# Fitting a nanobody to the thioesterase YciA

This site on YciA, a bacterial acyl-CoA thioesterase, poses a problem of mixed chemistry. Its strands set greasy side chains among charged ones, beside a loop near the start of the chain. A binder must cover nonpolar surface without stranding polar groups away from water or a partner.

Target sequence: MPDTESDQYDFLGPRELTYRVVAMPSDTNAAGDIFGGWLMSQIDIAGSVLAIREARGRVATVAVKELRFLAPIRVGDLVTCYSQVIAIGNTSITVHVEAEAARQRSHDIGDQDLVADAMLVYVALDEQGRPRPVHSS

Starting nanobody: EVQLVESGGGLVQPGGSLTLSCAASGFSIGRYSMAWYRQAPGKKRELVAGIFNLFITFYMDSVKGRFTISRDNAKNSVYLQMNSLRAEDTAVYYCATRLNAYSPDNDVWGQGTLVTVSS

In silico complex, binder last:
Amino acid sequence: MPDTESDQYDFLGPRELTYRVVAMPSDTNAAGDIFGGWLMSQIDIAGSVLAIREARGRVATVAVKELRFLAPIRVGDLVTCYSQVIAIGNTSITVHVEAEAARQRSHDIGDQDLVADAMLVYVALDEQGRPRPVHSS
Amino acid sequence: EVQLVESGGGLVQPGGSLTLSCAASGFSIGRYSMAWYRQAPGKKRELVAGIFNLFITFYMDSVKGRFTISRDNAKNSVYLQMNSLRAEDTAVYYCATRLNAYSPDNDVWGQGTLVTVSS
Repeated sequence: MPDTESDQYDFLGPRELTYRVVAMPSDTNAAGDIFGGWLMSQIDIAGSVLAIREARGRVATVAVKELRFLAPIRVGDLVTCYSQVIAIGNTSITVHVEAEAARQRSHDIGDQDLVADAMLVYVALDEQGRPRPVHSS
Repeated sequence: EVQLVESGGGLVQPGGSLTLSCAASGFSIGRYSMAWYRQAPGKKRELVAGIFNLFITFYMDSVKGRFTISRDNAKNSVYLQMNSLRAEDTAVYYCATRLNAYSPDNDVWGQGTLVTVSS
């Protein structure tokens, strides 16, 4: 029986807002800049939203295939993450995440900048924390 | 007007190589994710390779290591370098993009270019 290999991902499929947060003073490093590790954690949270939904259960992050920081984030910026499932393997879910920041300058219409671009891999887990097939109920 | 035009398809022997080109007009590709799809007769259209906003790339498993997607912002073009071609790579290849990530109705597709891998 041919399985629906048509479940291959539509690369051009809609991306989904999965996370939104304001960068706070507590998120800065010692120099007063927003810490890259903070953004990495927000990106991981954002991608996990889709991975959890796809797996209908527990997931763990197993890899960051690629992550690029593209522009700085400042305290007070509204950071919005958009996610899209790119691939589903037997136990794995690959998610593309984009992070955009809206500057607090009220005069700059359409001023969201792409600040990070990432590809992450999550693994579906069973109740004992072991890898399981993604589409196993 | 926004337009994508593919070129570079043709007849090639197994093990051969081709470079497909996709020329964009009406927008700058450097801002948008670009993808190559293919459709063989009697088969569903499938993603071959994609390049996200900058340079994060994705490949279907069967072409990984053989095909390379790239872009040239100065020429506003995207390329698919296809090496070690096999009969199962025979298909019409389409270039596509999404101009608005929130609406699938804003996808732009080229008309396609035929690649035939045959002795």

All structures and binding changes here are computed by a model, not measured. Residues are numbered sequentially along each chain, without an antibody numbering scheme. Each variant is built on the current lead, initially the starting nanobody.

## Variant 1

Q: Does Ala101Met + Tyr102His render the binder less effective at binding the target?

A: No, it is predicted to be about equally effective, and the lead stays. In CDR3, Ala101 makes a backbone hydrogen bond with target Arg15, while Tyr102 hydrogen-bonds to target Tyr82. The replacements trade partners: Met101 rests against Tyr82 and His102 grazes Arg15. The new packing may offset the lost bonds.

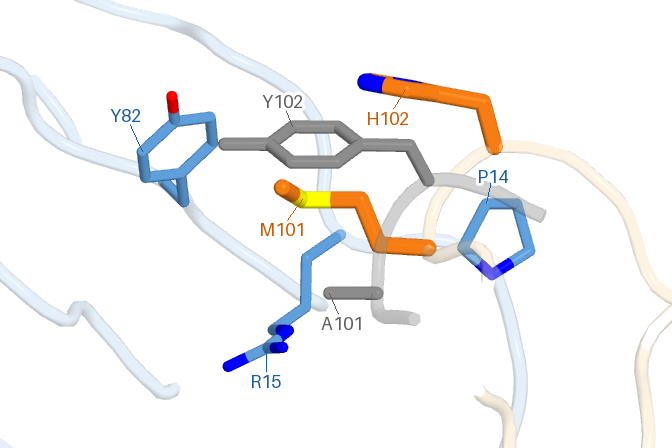
Ala101Met + Tyr102His, with old side chains gray, new ones orange, and target Pro14, Arg15 and Tyr82 blue. Each close-up shows one of several predicted models, with close polar atoms joined by dashes; the text counts only contacts that most of the models share.

## Variant 2

Q: Is the Phe58Ile + Asp107Ile variant worse at binding than the current lead?

A: No, it is predicted to be better and becomes the lead. CDR2 position 58 leaves target Ile86 for Tyr9 and Phe11. In CDR3, Ile107 packs against target Leu12, which the aspartate only brushed. Nonpolar side chains plausibly suit this greasy stretch of loop, though neither mutation can be credited alone.

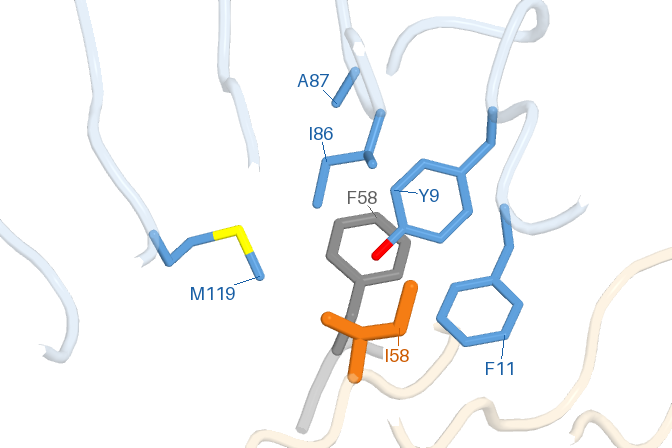
Phe58Ile with target Tyr9, Phe11, Ile86 and Met119.

## Variant 3

Q: Were the binder to carry Leu54Ser + Phe55Gly, how would it fare?

A: Better, the model predicts, so both are kept. In CDR2, Leu54 lies against target Leu70, Leu114 and Asp117. Ser54 instead hydrogen-bonds to Asp117 and, through its backbone, to target Arg68. A hydroxyl probably suits the carboxylate better than a hydrocarbon does. Position 55 hardly reaches Arg68, with or without its ring.

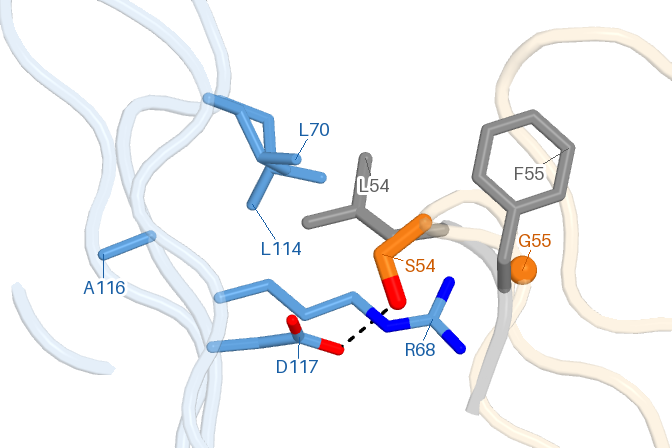
Leu54Ser + Phe55Gly with target Arg68, Leu70, Leu114 and Asp117.

## Variant 4

Q: True or false: with Phe52His + Ala101Tyr, the binder no longer binds as well as the current lead.

A: True, predicted binding is far worse, and the pair is dropped. The lead's Phe52, in CDR2, sits among target Phe11, Ile86 and His96, while its Ala101 meets target Arg15. The variant cannot be placed reliably. A more polar ring at 52 or crowding at 101 could be responsible.

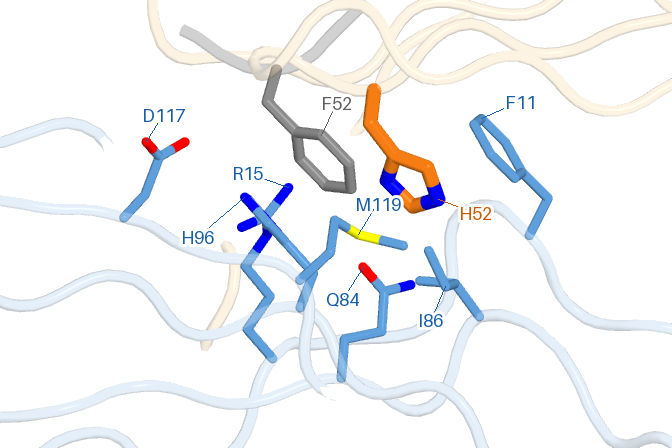
Phe52His with target Phe11, Ile86, His96 and Met119.

## Variant 5

Q: Does Gly30Ser + Tyr102Gly improve binding to the target?

A: Yes, predicted binding improves, and this becomes the lead. CDR1 position 30 has no consistent target contact before or after, and Gly102 gives up the tyrosine's packing against target Tyr82. The contacts do not explain the gain.

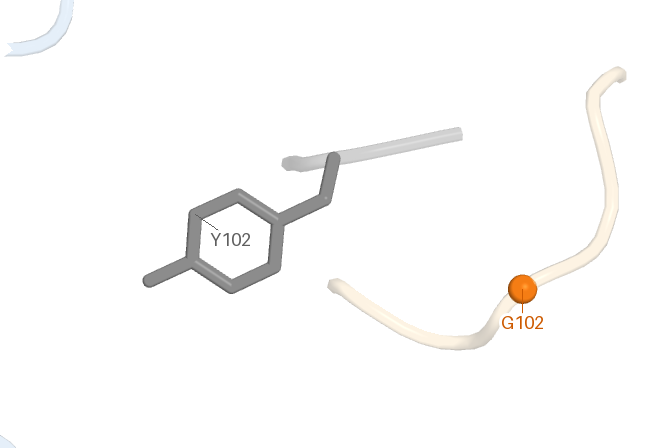
Tyr102Gly, with the old binder laid onto the new pose and no target residue close enough to draw.

## Variant 6

Q: Does Phe52Ser render the binder less effective?

A: Yes, far less effective in the prediction, so the lead stands. Serine gains a hydrogen bond to target Asp117 but surrenders the ring's contacts with target Phe11, Ile86, His96 and Met119. Although binder Ile58 now reaches Ile86, the likely cost is leaving this largely nonpolar patch without a large side chain over it.

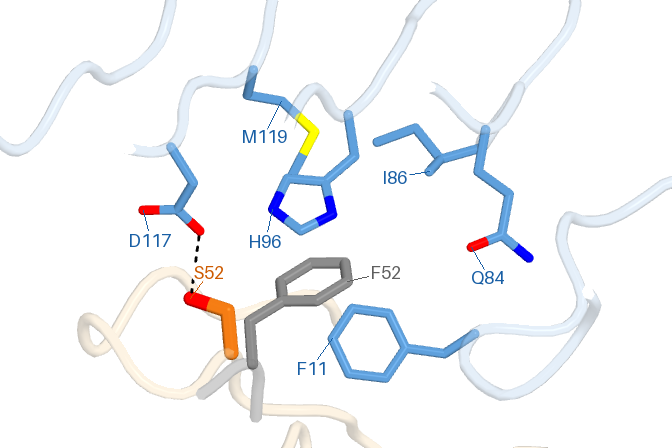
Phe52Ser with target Phe11, Ile86, His96, Asp117 and Met119.

## Variant 7

Q: Is the Tyr32Leu variant worse at binding than the current lead?

A: No, it is modelled as better and is carried forward. Neither side chain at this CDR1 position steadily touches the target, and binder Arg98 loses its packing against target Gly13. Any benefit is presumably indirect, since the contacts offer no explanation.

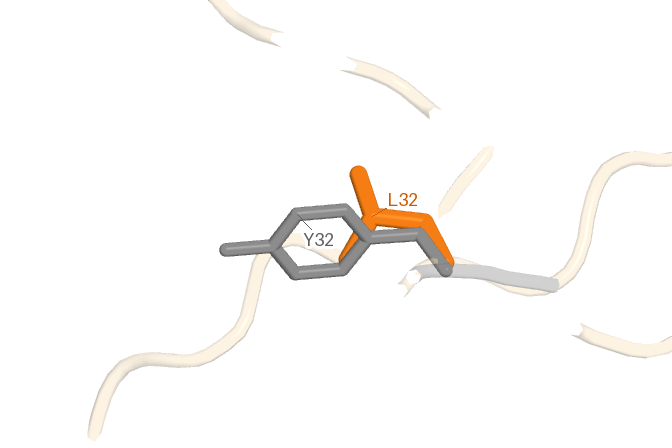
Tyr32Leu, with no target residue near enough to draw.

## Variant 8

Q: Were the binder to carry Phe52Asn + Ile107Val, how would it fare?

A: It is expected to fare far worse and is set aside. Asn52 hydrogen-bonds to target His96 but loses the ring's packing. The pose shifts, and binder Ser54 loses its bonds to target Arg68 and Asp117. Val107 still meets target Leu12, so suspicion falls mainly on position 52.

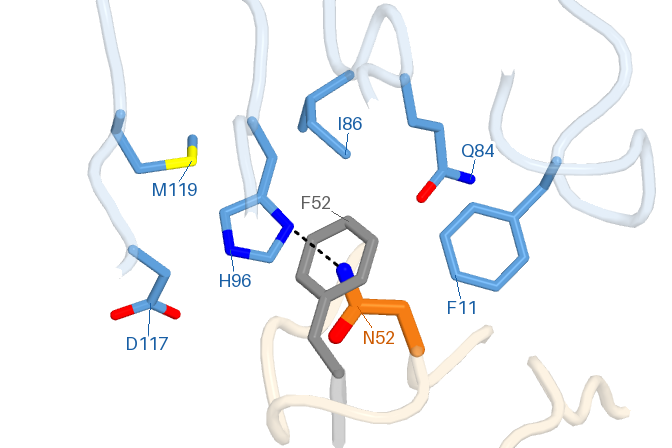
Phe52Asn with target Phe11, Ile86, His96 and Met119.

## Variant 9

Q: True or false: with Met34Val + Gly55Glu, the binder no longer matches the current lead.

A: True, computed binding is much poorer, and neither is kept. Position 34 still only skims target Phe11, and position 55 target Arg68, while framework Tyr37 loses its packing against target Leu12. Such small changes leave the large drop unexplained. Valine might disturb the nanobody's core, or glutamate might strain the CDR2 turn.

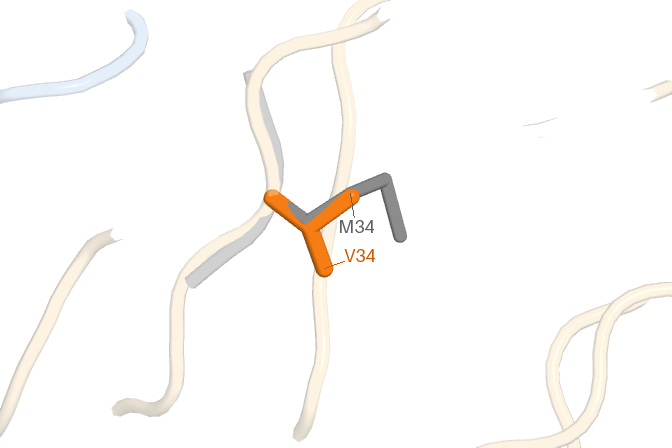
Met34Val, with no target residue within drawing range.

## Variant 10

Q: Does Phe52Pro + Arg98Gln improve binding?

A: No, it makes predicted binding far worse, and the lead is unchanged. The mutations remove both the aromatic ring and the CDR3 arginine that hydrogen-bonds to target Leu12's backbone and leans on target Pro14. No dependable pose emerges. Either loss could matter, and proline may also distort the backbone.

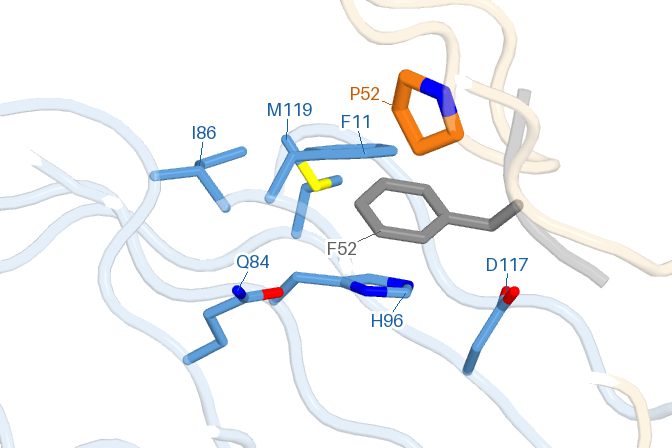
Phe52Pro with target Phe11, Ile86, His96 and Met119.

## Variant 11

Q: Does Ser33Phe + Phe52Ser render the binder less effective?

A: No, it is predicted to be more effective and takes the lead. In CDR1, Ser33 touches only target Phe11. With the pose shifted, Phe33 covers target Leu12, Ile86, His96 and Met119, much of Phe52's former ground. Ser52 rests on His96 and hydrogen-bonds to target Asp117.

Phe52Ser alone fares badly in variant 6, so the new ring appears to compensate, supplying the packing from another loop and freeing position 52 for a polar role.

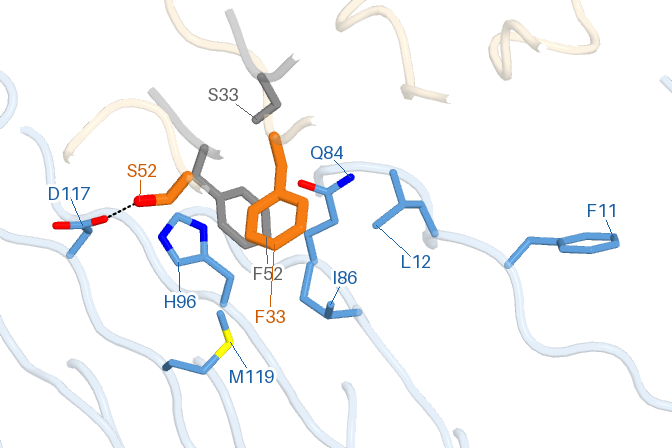
Ser33Phe + Phe52Ser with target Leu12, Ile86, His96, Asp117 and Met119.

## Variant 12

Q: Is the Arg31Tyr + Ile56Leu variant worse at binding than the current lead?

A: Yes, it is modelled as worse and is discarded. CDR1's Arg31 lies at the fringe of target Glu98, Glu100 and Leu114, whereas Tyr31 makes no lasting contact. In CDR2, Leu56 keeps isoleucine's target partners: Glu66, Arg68, Asp117, Ala118 and Met119. Lost charge attraction or a subtly poorer fit may be the cause.

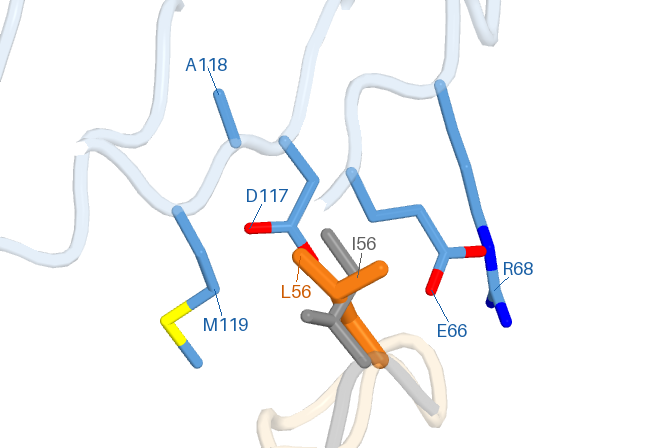
Ile56Leu with target Glu66, Arg68, Asp117, Ala118 and Met119.

## Variant 13

Q: Were the binder to carry Asn53Ser + Arg98Gly, how would it fare?

A: Worse, by prediction, so the lead holds. Ser53 hydrogen-bonds to target Glu98, which asparagine scarcely reaches, and binder Arg31 gains a salt bridge to target Glu100. But Gly98 forfeits arginine's hydrogen bond to target Leu12's backbone and its packing along Leu12, Gly13 and Pro14. Releasing that loop probably outweighs the polar gains.

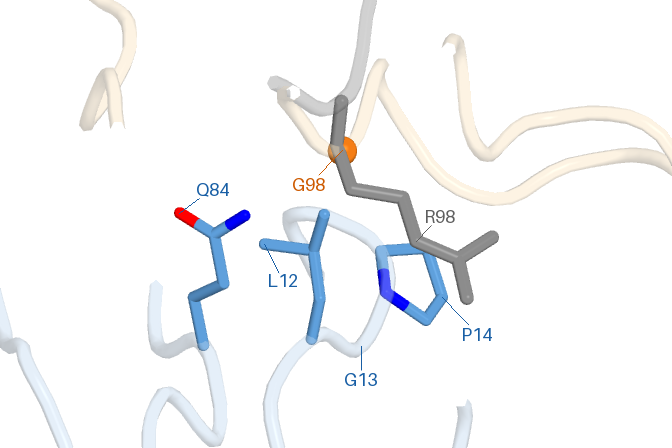
Arg98Gly with target Leu12, Gly13, Pro14 and Gln84.

## Variant 14

Q: True or false: with Phe33Ser + Ser54Gln, the binder no longer binds as well as the current lead.

A: True, it is predicted to bind far less well and is not kept. In a different pose, Ser33 meets only target Phe11, and Gln54 lies against target Leu114 instead of bonding to Arg68 and Asp117. With no ring at 33 or 52, the nonpolar patch probably lacks cover, though the lost hydrogen bonds may also contribute.

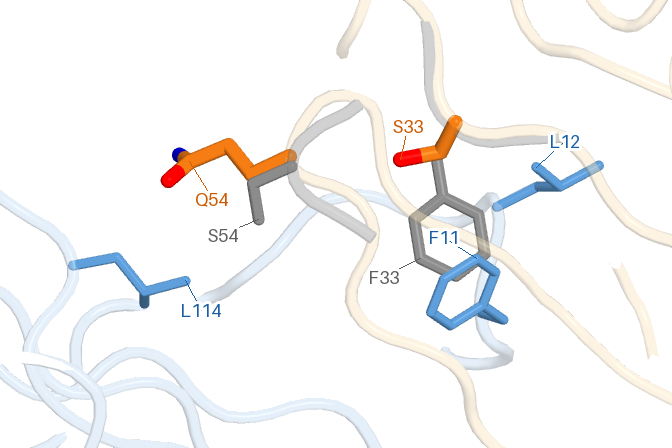
Phe33Ser + Ser54Gln with target Phe11, Leu12 and Leu114, the old binder laid onto the new pose.

## Variant 15

Q: Does Ile56Glu + Asp105Trp improve binding?

A: No, computed binding is far worse, and the lead remains. The variant's placement is too uncertain to show new contacts. Ile56 lies against target Glu66 and Asp117, where a glutamate would plausibly be repelled. Asp105 in CDR3 has no steady target partner, but harm from a bulky tryptophan cannot be excluded.

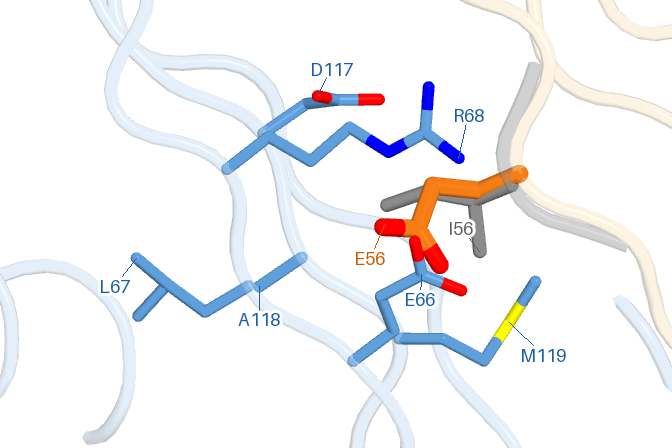
Ile56Glu laid onto the earlier design's pose, with target Glu66, Arg68, Asp117 and Met119.

## The resulting design

Variant 11 is the best overall, with a confidently modelled interface and far better predicted binding than the start. It carries Gly30Ser + Tyr32Leu + Ser33Phe + Phe52Ser + Leu54Ser + Phe55Gly + Phe58Ile + Tyr102Gly + Asp107Ile.

Final sequence: EVQLVESGGGLVQPGGSLTLSCAASGFSISRLFMAWYRQAPGKKRELVAGISNSGITIYMDSVKGRFTISRDNAKNSVYLQMNSLRAEDTAVYYCATRLNAGSPDNIVWGQGTLVTVSS

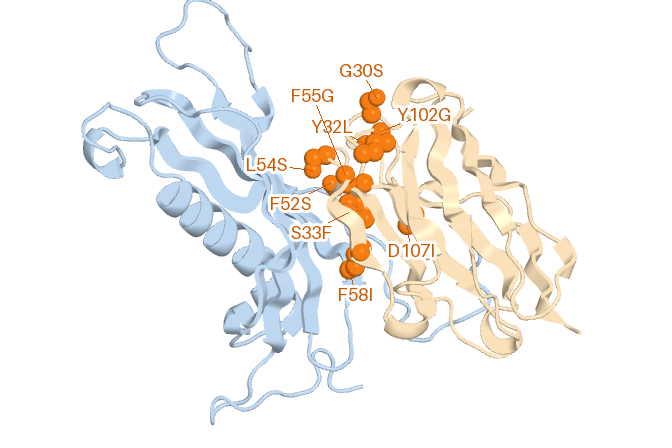
The final complex, target pale blue and binder pale orange, with side chains that differ from the start as orange spheres.

## What this target wants

The predictions favor a phenylalanine over target Ile86, His96 and Met119, supplied from binder position 52 or, in the best design, 33, with Ile58 alongside. With the ring at 33, they favor small hydroxyl side chains at 52 and 54 bonding to target Asp117, glycine at 55, and isoleucine at 56 lying across the strands. Binder Arg98 and framework Tyr37 hold the target's loop through Leu12's backbone, while framework Arg45 and Trp109 meet target Phe11.

They disfavor removing the ring without replacing it. On the weaker evidence of paired mutations, they also argue against glutamate at binder positions 55 or 56, and against shortening Arg98.